The target was an HNH domain-containing protein from an unclassified Acidovorax, possibly a single domain of it: MKKLASLRRKAFQAQNCRCFYCQLPMWDGDGEAEFVERYHLTVALARLLRATAEHLEARQDGGRDTAANIAAACFHCNSMRHKGRPRAAPSPVQYRNRVQARIAAGKWHPAIKHLQKADQAGIVS

The starting design was an 88-residue minibinder: SRRADFAEVKRLWAEALGVPPEDNPDYRELLAALEDADDDYFPQTLLIIIDSPDFRRSLRRLPGASDAGVERLRRYLEEVDRRRRRRQ

Folding the sequences together gives this model.
């Protein structure tokens, strides 16, 4: 297993399979089909919830591949943090606060209503 | 307006894939979820999707899909996002 993939997997498990930023459930490795069935998602929505290796401090800023610097973030949150700005992503703290505020309003993640329905039906723990 | 922007996105999405949205339920549900979310970030979310390897693999399975259609969709999404940023 590559070092970065191993760090992602460890962070994923330490985070109880939830995104560092939005805290929604994620899947990793070969888990797509089970995740789709469990949460009644389409494949397109489930792929936004794939776990990725998130560098809290970017490599260009001196960030290293260490357990302290690698979190598990869903594809949506990781991609959105780095999208549209060629020079700088927001800090992890600033970004997490923004994401949490929008999640609290029932927004941000396209899969949020599917996941909320699963919670209300008692399908997920 | 946001509603008008989504109507155009749905049209351009269908052109890019070469199928009506009703014939590709996976992306129909995605677009519906984004429209229903009442969130100004939808252009950025769609841009990360169309740039993803998973989306490109999906296009290869669709005989009517076109790179030119995807580029028209990308340019429109970038314009919608630019208008949103200017309103800040």
């Amino acid at each position: 297993m590559k070092k970065l993939a191993s760090l992602r997997r460890k962070a994923f498990q330490a985070q109880n399979c939830r995104c560092f930023y939005c805290q929604l459930p994620m899947w990793d490795g070969d888990g797509e089909a089970e995740f789709v069935e469990r949460y009644h998602l389409t494949v397109a929505l489930a792929r936004l919830l794939r776990a990725t290796a998130e560098h809290l401090e970017a490599r260009q800023d001196g960030g290293r591949d260490t357990a302290a610097n690698i979190a598990a973030a869903c594809f949506h949150c990781n991609s959105m943090r780095h999208k549209g700005r060629p020079r700088a992503a927001p800090s992890p703290v600033q970004y997490r606060n923004r994401v949490q505020a929008r999640i609290a309003a029932g927004k941000w993640h396209p899969a949020i209503k599917h996941l909320q329905k699963a919670d209300q039906a008692g399908i997920v723990s | 307006s946001r509603r008008a922007d989504f109507a155009e996105v749905k049209r351009l999405w269908a052109e890019a894939l070469g199928v009506p949205p009703e014939d590709n339920p996976d992306y129909r549900e995605l677009l519906a979820a984004l429209e229903d979310a009442d969130d100004d970030y939808f252009p950025q979310t769609l841009l990360i999707i169309i740039d993803s390897p998973d989306f490109r693999r999906s296009l290869r399975r669709l005989p009517g899909a076109s790179d030119a259609g995807v580029e028209r969709l990308r340019r429109y999404l970038e314009e919608v996002d630019r208008r949103r940023r200017r309103r800040q």

The site had three parts. Target residues Thr42 to Leu48 met binder Asp26, Leu30, Ile49 and Asp54. Target residues Phe75 to Lys83 lay against the binder's third helix. Target Arg102 and the stretch from Lys107 to Lys113, mixing positive charges with rings, faced an acidic binder loop running from Asp36 to Asp39.

All structures and changes in binding described here came from computation, not experiment. Each candidate carried replacements in the binder and was compared with the incumbent, the best design so far.

## Candidate 1: L34Q and D51Q

Binder Leu34 rested on target Pro110, and binder Asp51 formed a salt bridge with target Lys83. With glutamine at both positions, predicted affinity fell. Gln34 still reached the proline, but Gln51 had no lasting partner. Either the lost charge pair or the added polarity at position 34 could have been responsible.

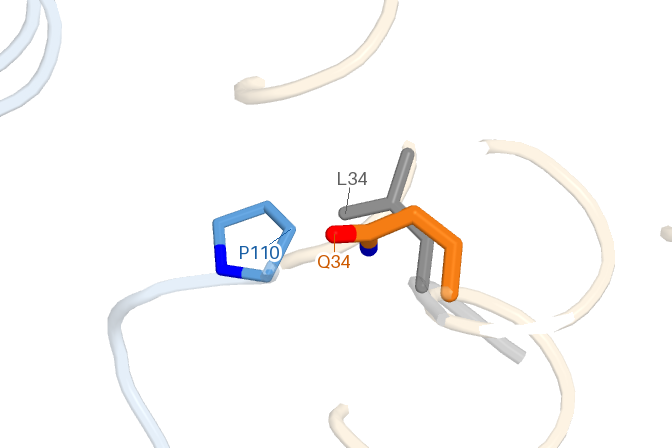
L34Q beside target Pro110, with the old side chain gray, the new one orange and the target blue. In every panel, a dashed line is a polar contact in that particular model; the text goes by what most predictions agree on, which may be fewer bonds.

## Candidate 2: D26L and D54Q

Binder loop residue Asp26 hydrogen-bonded to target Thr42 and the backbone of target Val43 and Ala44, while Asp54, in the binder's fourth helix, paired with target Arg47. The calculation strongly disfavored replacing both. The binder could no longer be placed reliably, so new contacts could not be read. Removing two polar anchors together was a plausible cause.

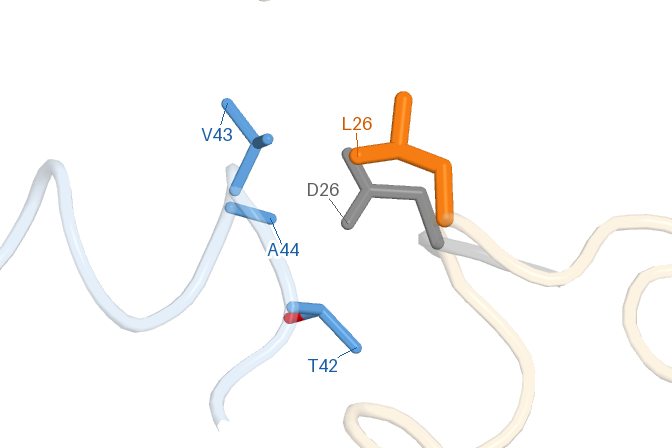
D26L with target Thr42, Val43 and Ala44.

## Candidate 3: D26N and A37V

The hydrogen-bonding Asp26 became asparagine, and binder loop residue Ala37, which only grazed target Lys107, became valine. This was a better predicted binder and became the incumbent. Asn26 kept a hydrogen bond to the target Val43 backbone, and Val37 settled against target Lys107 and Pro110. The added nonpolar contact may have helped, though neither replacement was tested alone.

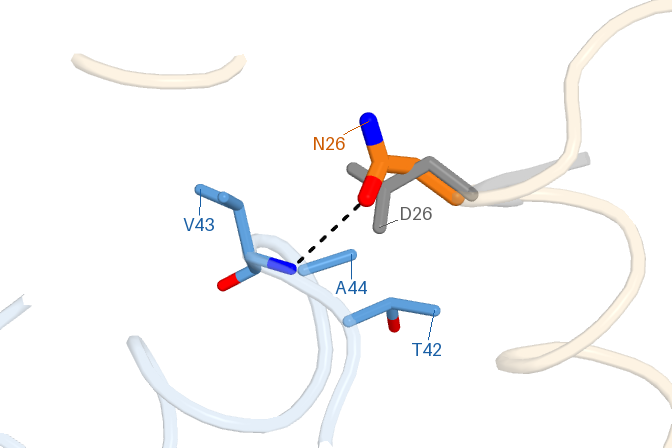
D26N with target Thr42, Val43 and Ala44.

## Candidate 4: P43T

Pro43, in the binder's third helix, made no consistent contact with the target. Predicted affinity fell sharply with threonine. Thr43 made none either, but binder Val37 and Asp39 lost contact with target Lys107, and Asp39 lost its salt bridge to target Arg102. The proline may have held the preceding loop in a useful shape.

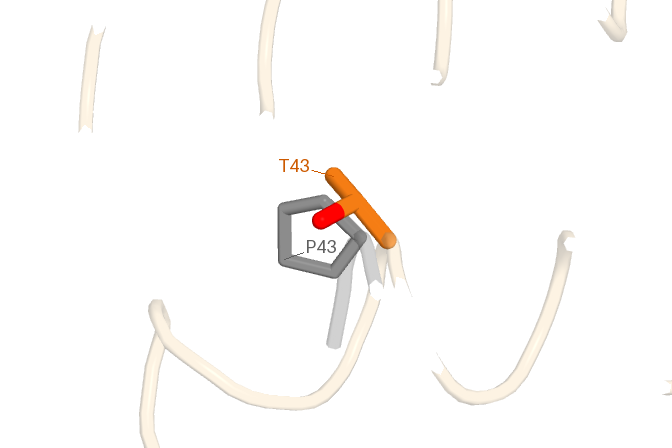
P43T, with no target residue near enough to be drawn.

## Candidate 5: V37L

Binder Val37, lying against target Lys107 and Pro110, was lengthened to leucine. The calculation favored this candidate, making it the incumbent. Leu37 touched target Lys107, Trp108 and His109. Its longer reach probably fitted this target loop better, enough to outweigh a lost salt bridge between binder Asp40 and target Arg102.

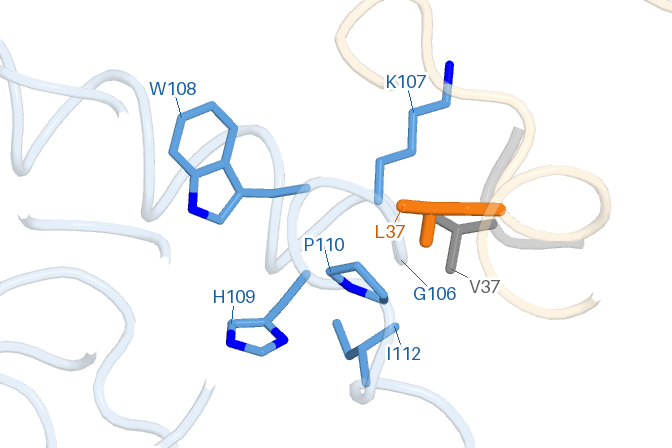
V37L with target Gly106 through Pro110 and Ile112.

## Candidate 6: N26Y and S52I

Binder Asn26 hydrogen-bonded to the backbone of target Val43 and Ala44, and binder loop residue Ser52 touched target Phe75. The double replacement gave a far poorer predicted binder. Ile52 still met the phenylalanine, while Tyr26 lay on Val43 and Ala44 without hydrogen bonds. Losing those bonds was a likely cost, although contacts with target Trp108 and His109 also disappeared.

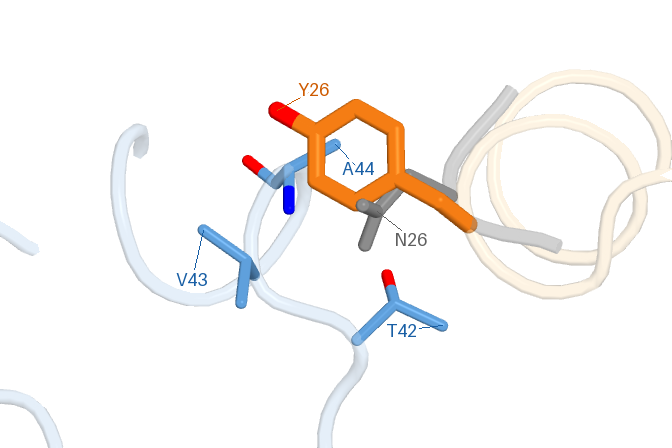
N26Y with target Thr42, Val43 and Ala44.

## Candidate 7: D36E and L37A

The backbone of binder Asp36 hydrogen-bonded to target Lys113, and neighboring Leu37 covered target Lys107 to His109. Predicted affinity dropped steeply. Glu36 formed a salt bridge with Lys113, but Ala37 scarcely reached Lys107. The new charge pair apparently could not make up for the missing leucine.

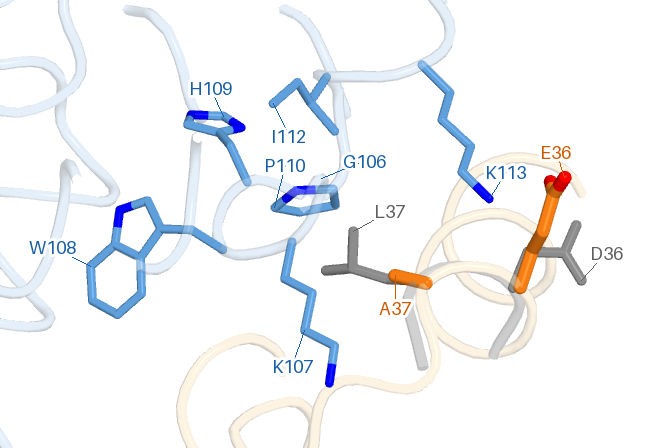
L37A and D36E with target Gly106 through Pro110, Ile112 and Lys113.

## Candidate 8: A65G

Ala65 sat in a binder loop with no regular target partner. Glycine left predicted affinity essentially unchanged, and the incumbent stayed. Gly65 did not engage the target either, which probably explains the indifference, although binder Asp39 and Asp40 picked up contacts elsewhere.

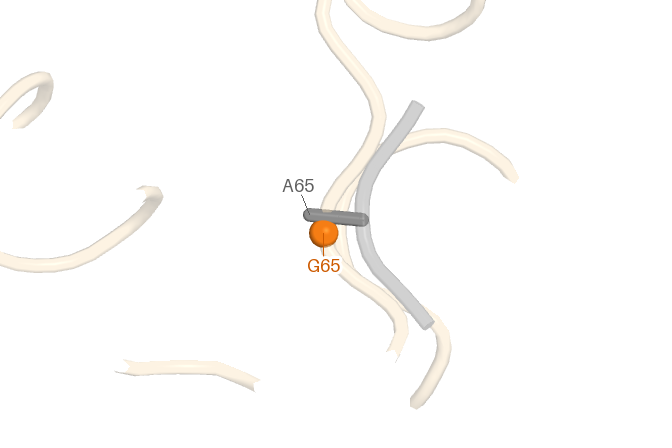
A65G, with no target residue within drawing range.

## Candidate 9: Y41L

Tyr41, in the binder's third helix, lay against target Met80, Arg102 and Trp108. Leucine was disfavored by the calculation. It kept the latter two contacts but lost Met80, and binder Leu37 let go of target Lys107 and Trp108. Disturbed packing may have cost more than new salt bridges to target Arg102 returned.

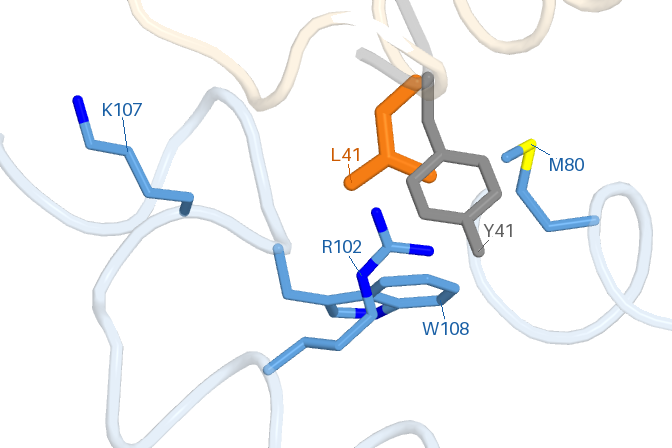
Y41L with target Met80, Arg102, Lys107 and Trp108.

## Candidate 10: L37G

Binder Leu37, in contact with target Lys107, Trp108 and His109, became glycine. The result was a much poorer predicted binder. Gly37 held no stable contact, and binder Asp39 lost its hydrogen bond to the target Trp108 backbone. The leucine probably both buried surface and restrained the loop.

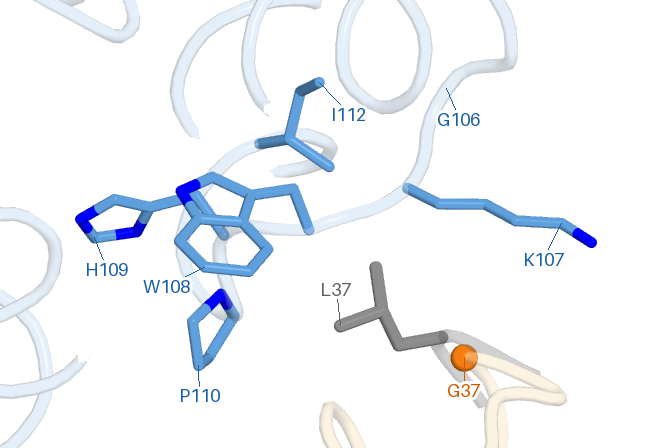
L37G with target Gly106 through Pro110 and Ile112.

## Candidate 11: L30Q and D40N

Leu30, in the binder's second helix, rested on target Ala44, while Asp40, in the third, had no persistent partner. This pair was heavily disfavored by the calculation, and no dependable model of the complex emerged. A polar group at position 30 may have spoiled a nonpolar contact or the binder's fold, but the lost charge at position 40 could also have mattered.

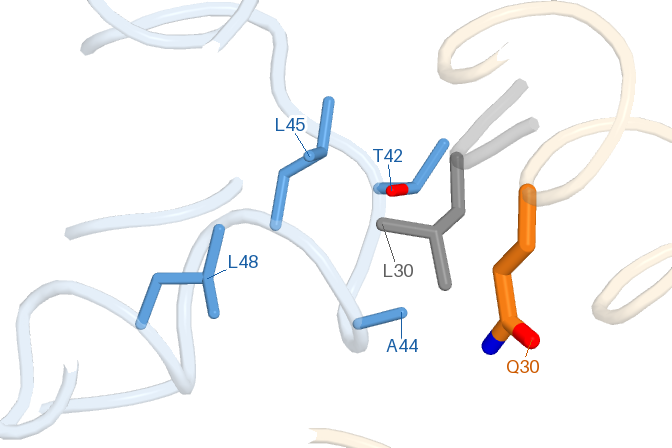
L30Q with target Thr42, Ala44, Leu45 and Leu48.

## Candidate 12: L37F

Phenylalanine replaced binder Leu37, which spanned target Lys107 to His109. Predicted affinity fell a long way. Phe37 touched target His109 and Pro110 but left Lys107 and Trp108. Hydrophobicity alone seemed insufficient, with a broad, rigid ring fitting less well than a branched chain.

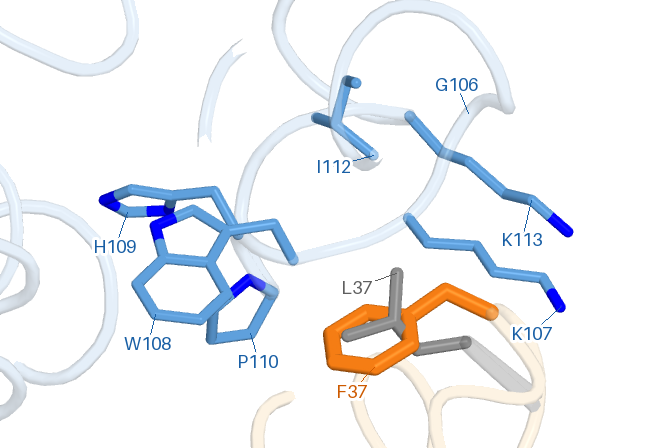
L37F with target Gly106 through Pro110, Ile112 and Lys113.

## Candidate 13: I48L

From the binder's third helix, Ile48 reached target Phe75, His76, Ser79, Met80 and Lys83. Its isomer leucine made a poorer predicted binder. Leu48 lost His76 and Lys83 while keeping the others, suggesting that this surface was sensitive to where the side chain branched.

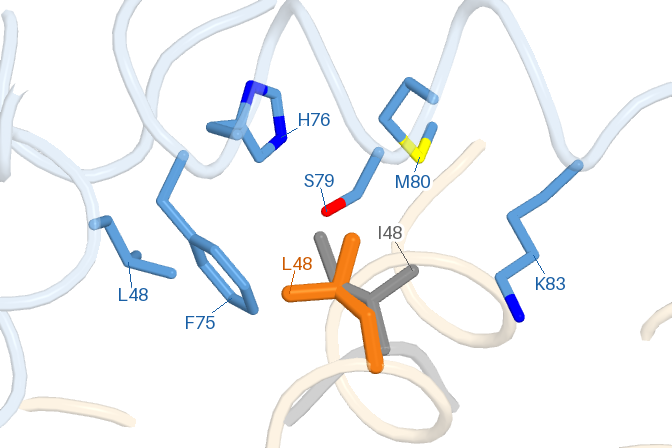
I48L with target Leu48, Phe75, His76, Ser79, Met80 and Lys83.

## Candidate 14: N26R and L37S

Binder Asn26 bonded to the target backbone at Val43 and Ala44, and binder Leu37 lay along target Lys107 to His109. The calculation disfavored the candidate by a wide margin. Arg26 lost the hydrogen bonds and brought a positive charge near target Arg47, while Ser37 merely brushed target Pro110. Repulsion and lost packing may both have contributed.

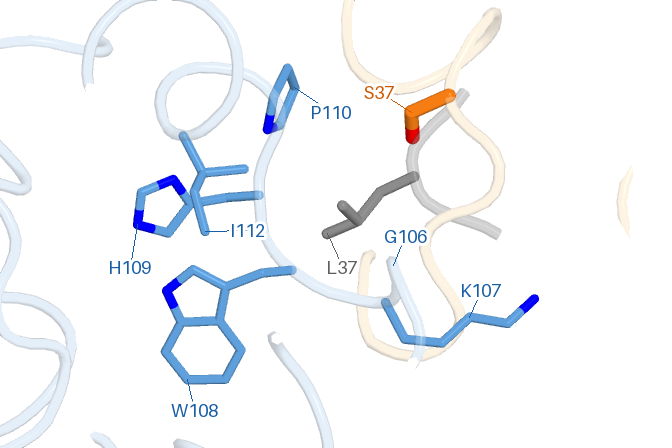
L37S with target Gly106 through Pro110 and Ile112.

## Candidate 15: Y41F

This replacement removed the hydroxyl from binder Tyr41, which touched target Met80, Arg102 and Trp108. Predicted affinity held about level, and the incumbent was retained. Phe41 kept Met80 and Arg102 but not Trp108, so the hydroxyl appeared dispensable.

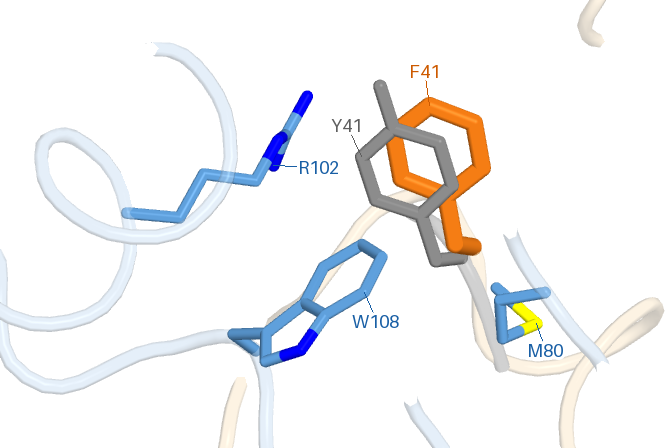
Y41F with target Met80, Arg102 and Trp108.

## Candidate 16: I49V

Ile49, in the binder's third helix, leaned on target Leu48. The calculation neither favored nor disfavored valine, and it was not carried forward. Val49 only just reached the leucine, which suggested that close packing there contributed little.

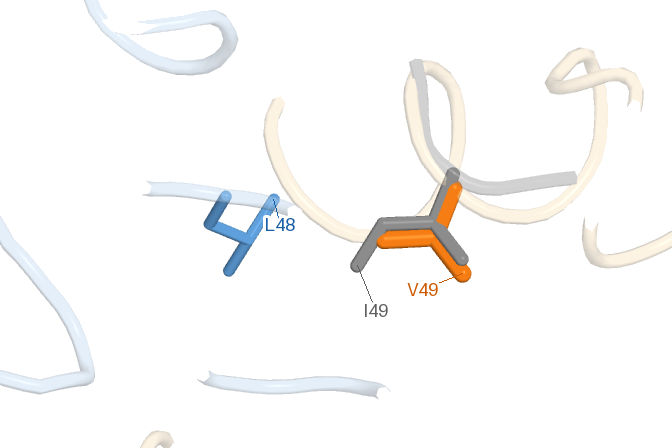
I49V beside target Leu48.

## Candidate 17: Y41V and S58D

Binder Tyr41 contacted target Met80, Arg102 and Trp108, whereas Ser58, in the binder's fourth helix, had no settled partner. Predicted affinity rose, and this candidate became the incumbent. Val41 retained only Trp108, while Asp58 formed a salt bridge with target Arg47. Since leucine at position 41 had been disfavored, the new charge pair was a plausible source of the gain, but the two effects were not separated.

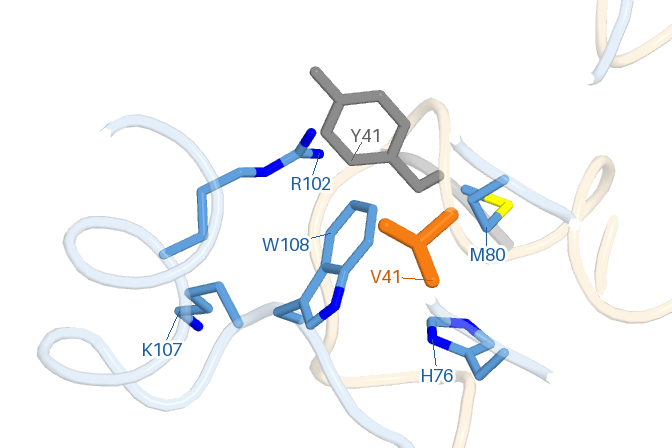
Y41V with target His76, Met80, Arg102, Lys107 and Trp108.

## Candidate 18: D40Y and Q44L

In the new incumbent's third helix, Asp40 paired with target Arg102, and Gln44 touched target Met80 and Lys83. Replacing both gave a comparable predicted binder, so the incumbent stood. Tyr40 lay against target Met80, Arg102 and Trp108, and Leu44 kept the glutamine's partners. Added packing may have roughly balanced the lost salt bridge.

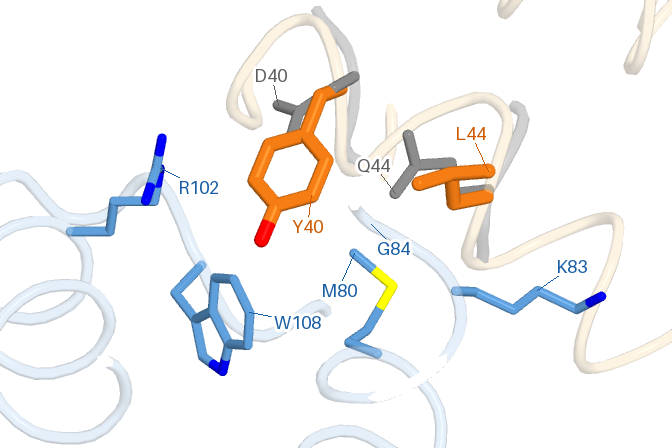
D40Y and Q44L with target Met80, Lys83, Gly84, Arg102 and Trp108.

## Candidate 19: L37G

Glycine again replaced binder Leu37, which now touched target Lys107, His109 and Pro110. Predicted affinity fell. Gly37 made only glancing contact with Lys107, and the backbone of binder Asp36 lost its hydrogen bond to that lysine. The leucine's packing seemed to matter in this background too.

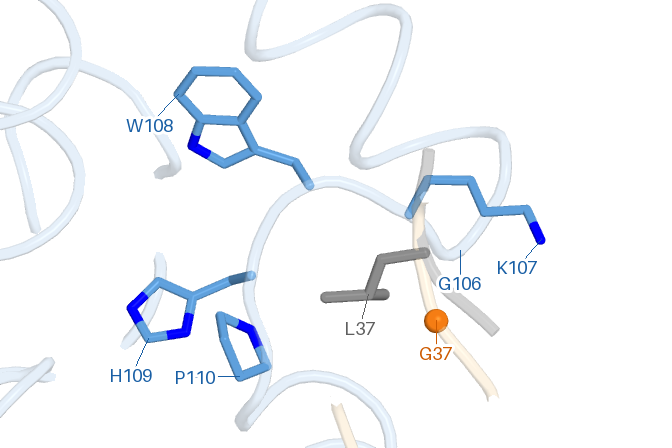
L37G with target Gly106 through Pro110.

## The final design

Candidate 17 was the best overall: SRRADFAEVKRLWAEALGVPPEDNPNYRELLAALEDLDDDVFPQTLLIIIDSPDFRRDLRRLPGASDAGVERLRRYLEEVDRRRRRRQ

It differed from the start by D26N, A37L, Y41V and S58D, and was a far better predicted binder, with a confidently modelled interface.

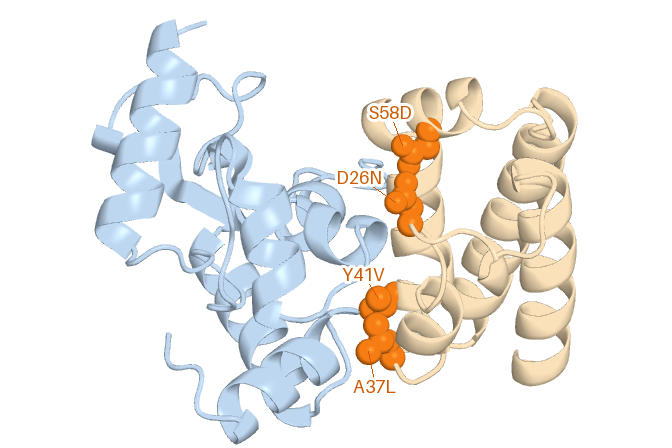
The final complex, with the target pale blue, the binder pale orange and the side chains that differ from the start as orange spheres.

## What the target wanted

The clearest preference in the predictions was for leucine at binder position 37, against the target loop from Lys107 to Pro110. Single replacements placed it above valine, glycine and phenylalanine. Isoleucine was likewise favored over leucine at binder position 48, against target Phe75, Ser79 and Met80. Shape appeared to matter at both.

Around these nonpolar contacts, the favored designs had a small hydrogen-bonding residue, asparagine, at binder position 26. The best also set acids against the target's positive charges: binder Asp36 with target Lys113, binder Asp38 and Asp40 with target Arg102, and binder Asp54 and Asp58 with target Arg47. Binder position 41 accepted tyrosine or phenylalanine, and valine when accompanied by Asp58, while positions 49 and 65 tolerated slightly smaller residues.

The predictions argued against leucine at binder position 41 and against exchanging binder Pro43 for threonine, despite the proline's lack of direct contact. Less certainly, because the evidence came from paired replacements, they disfavored large side chains at position 26, polar replacements of binder Leu30 and Leu34, and neutralizing binder Asp51 or Asp54.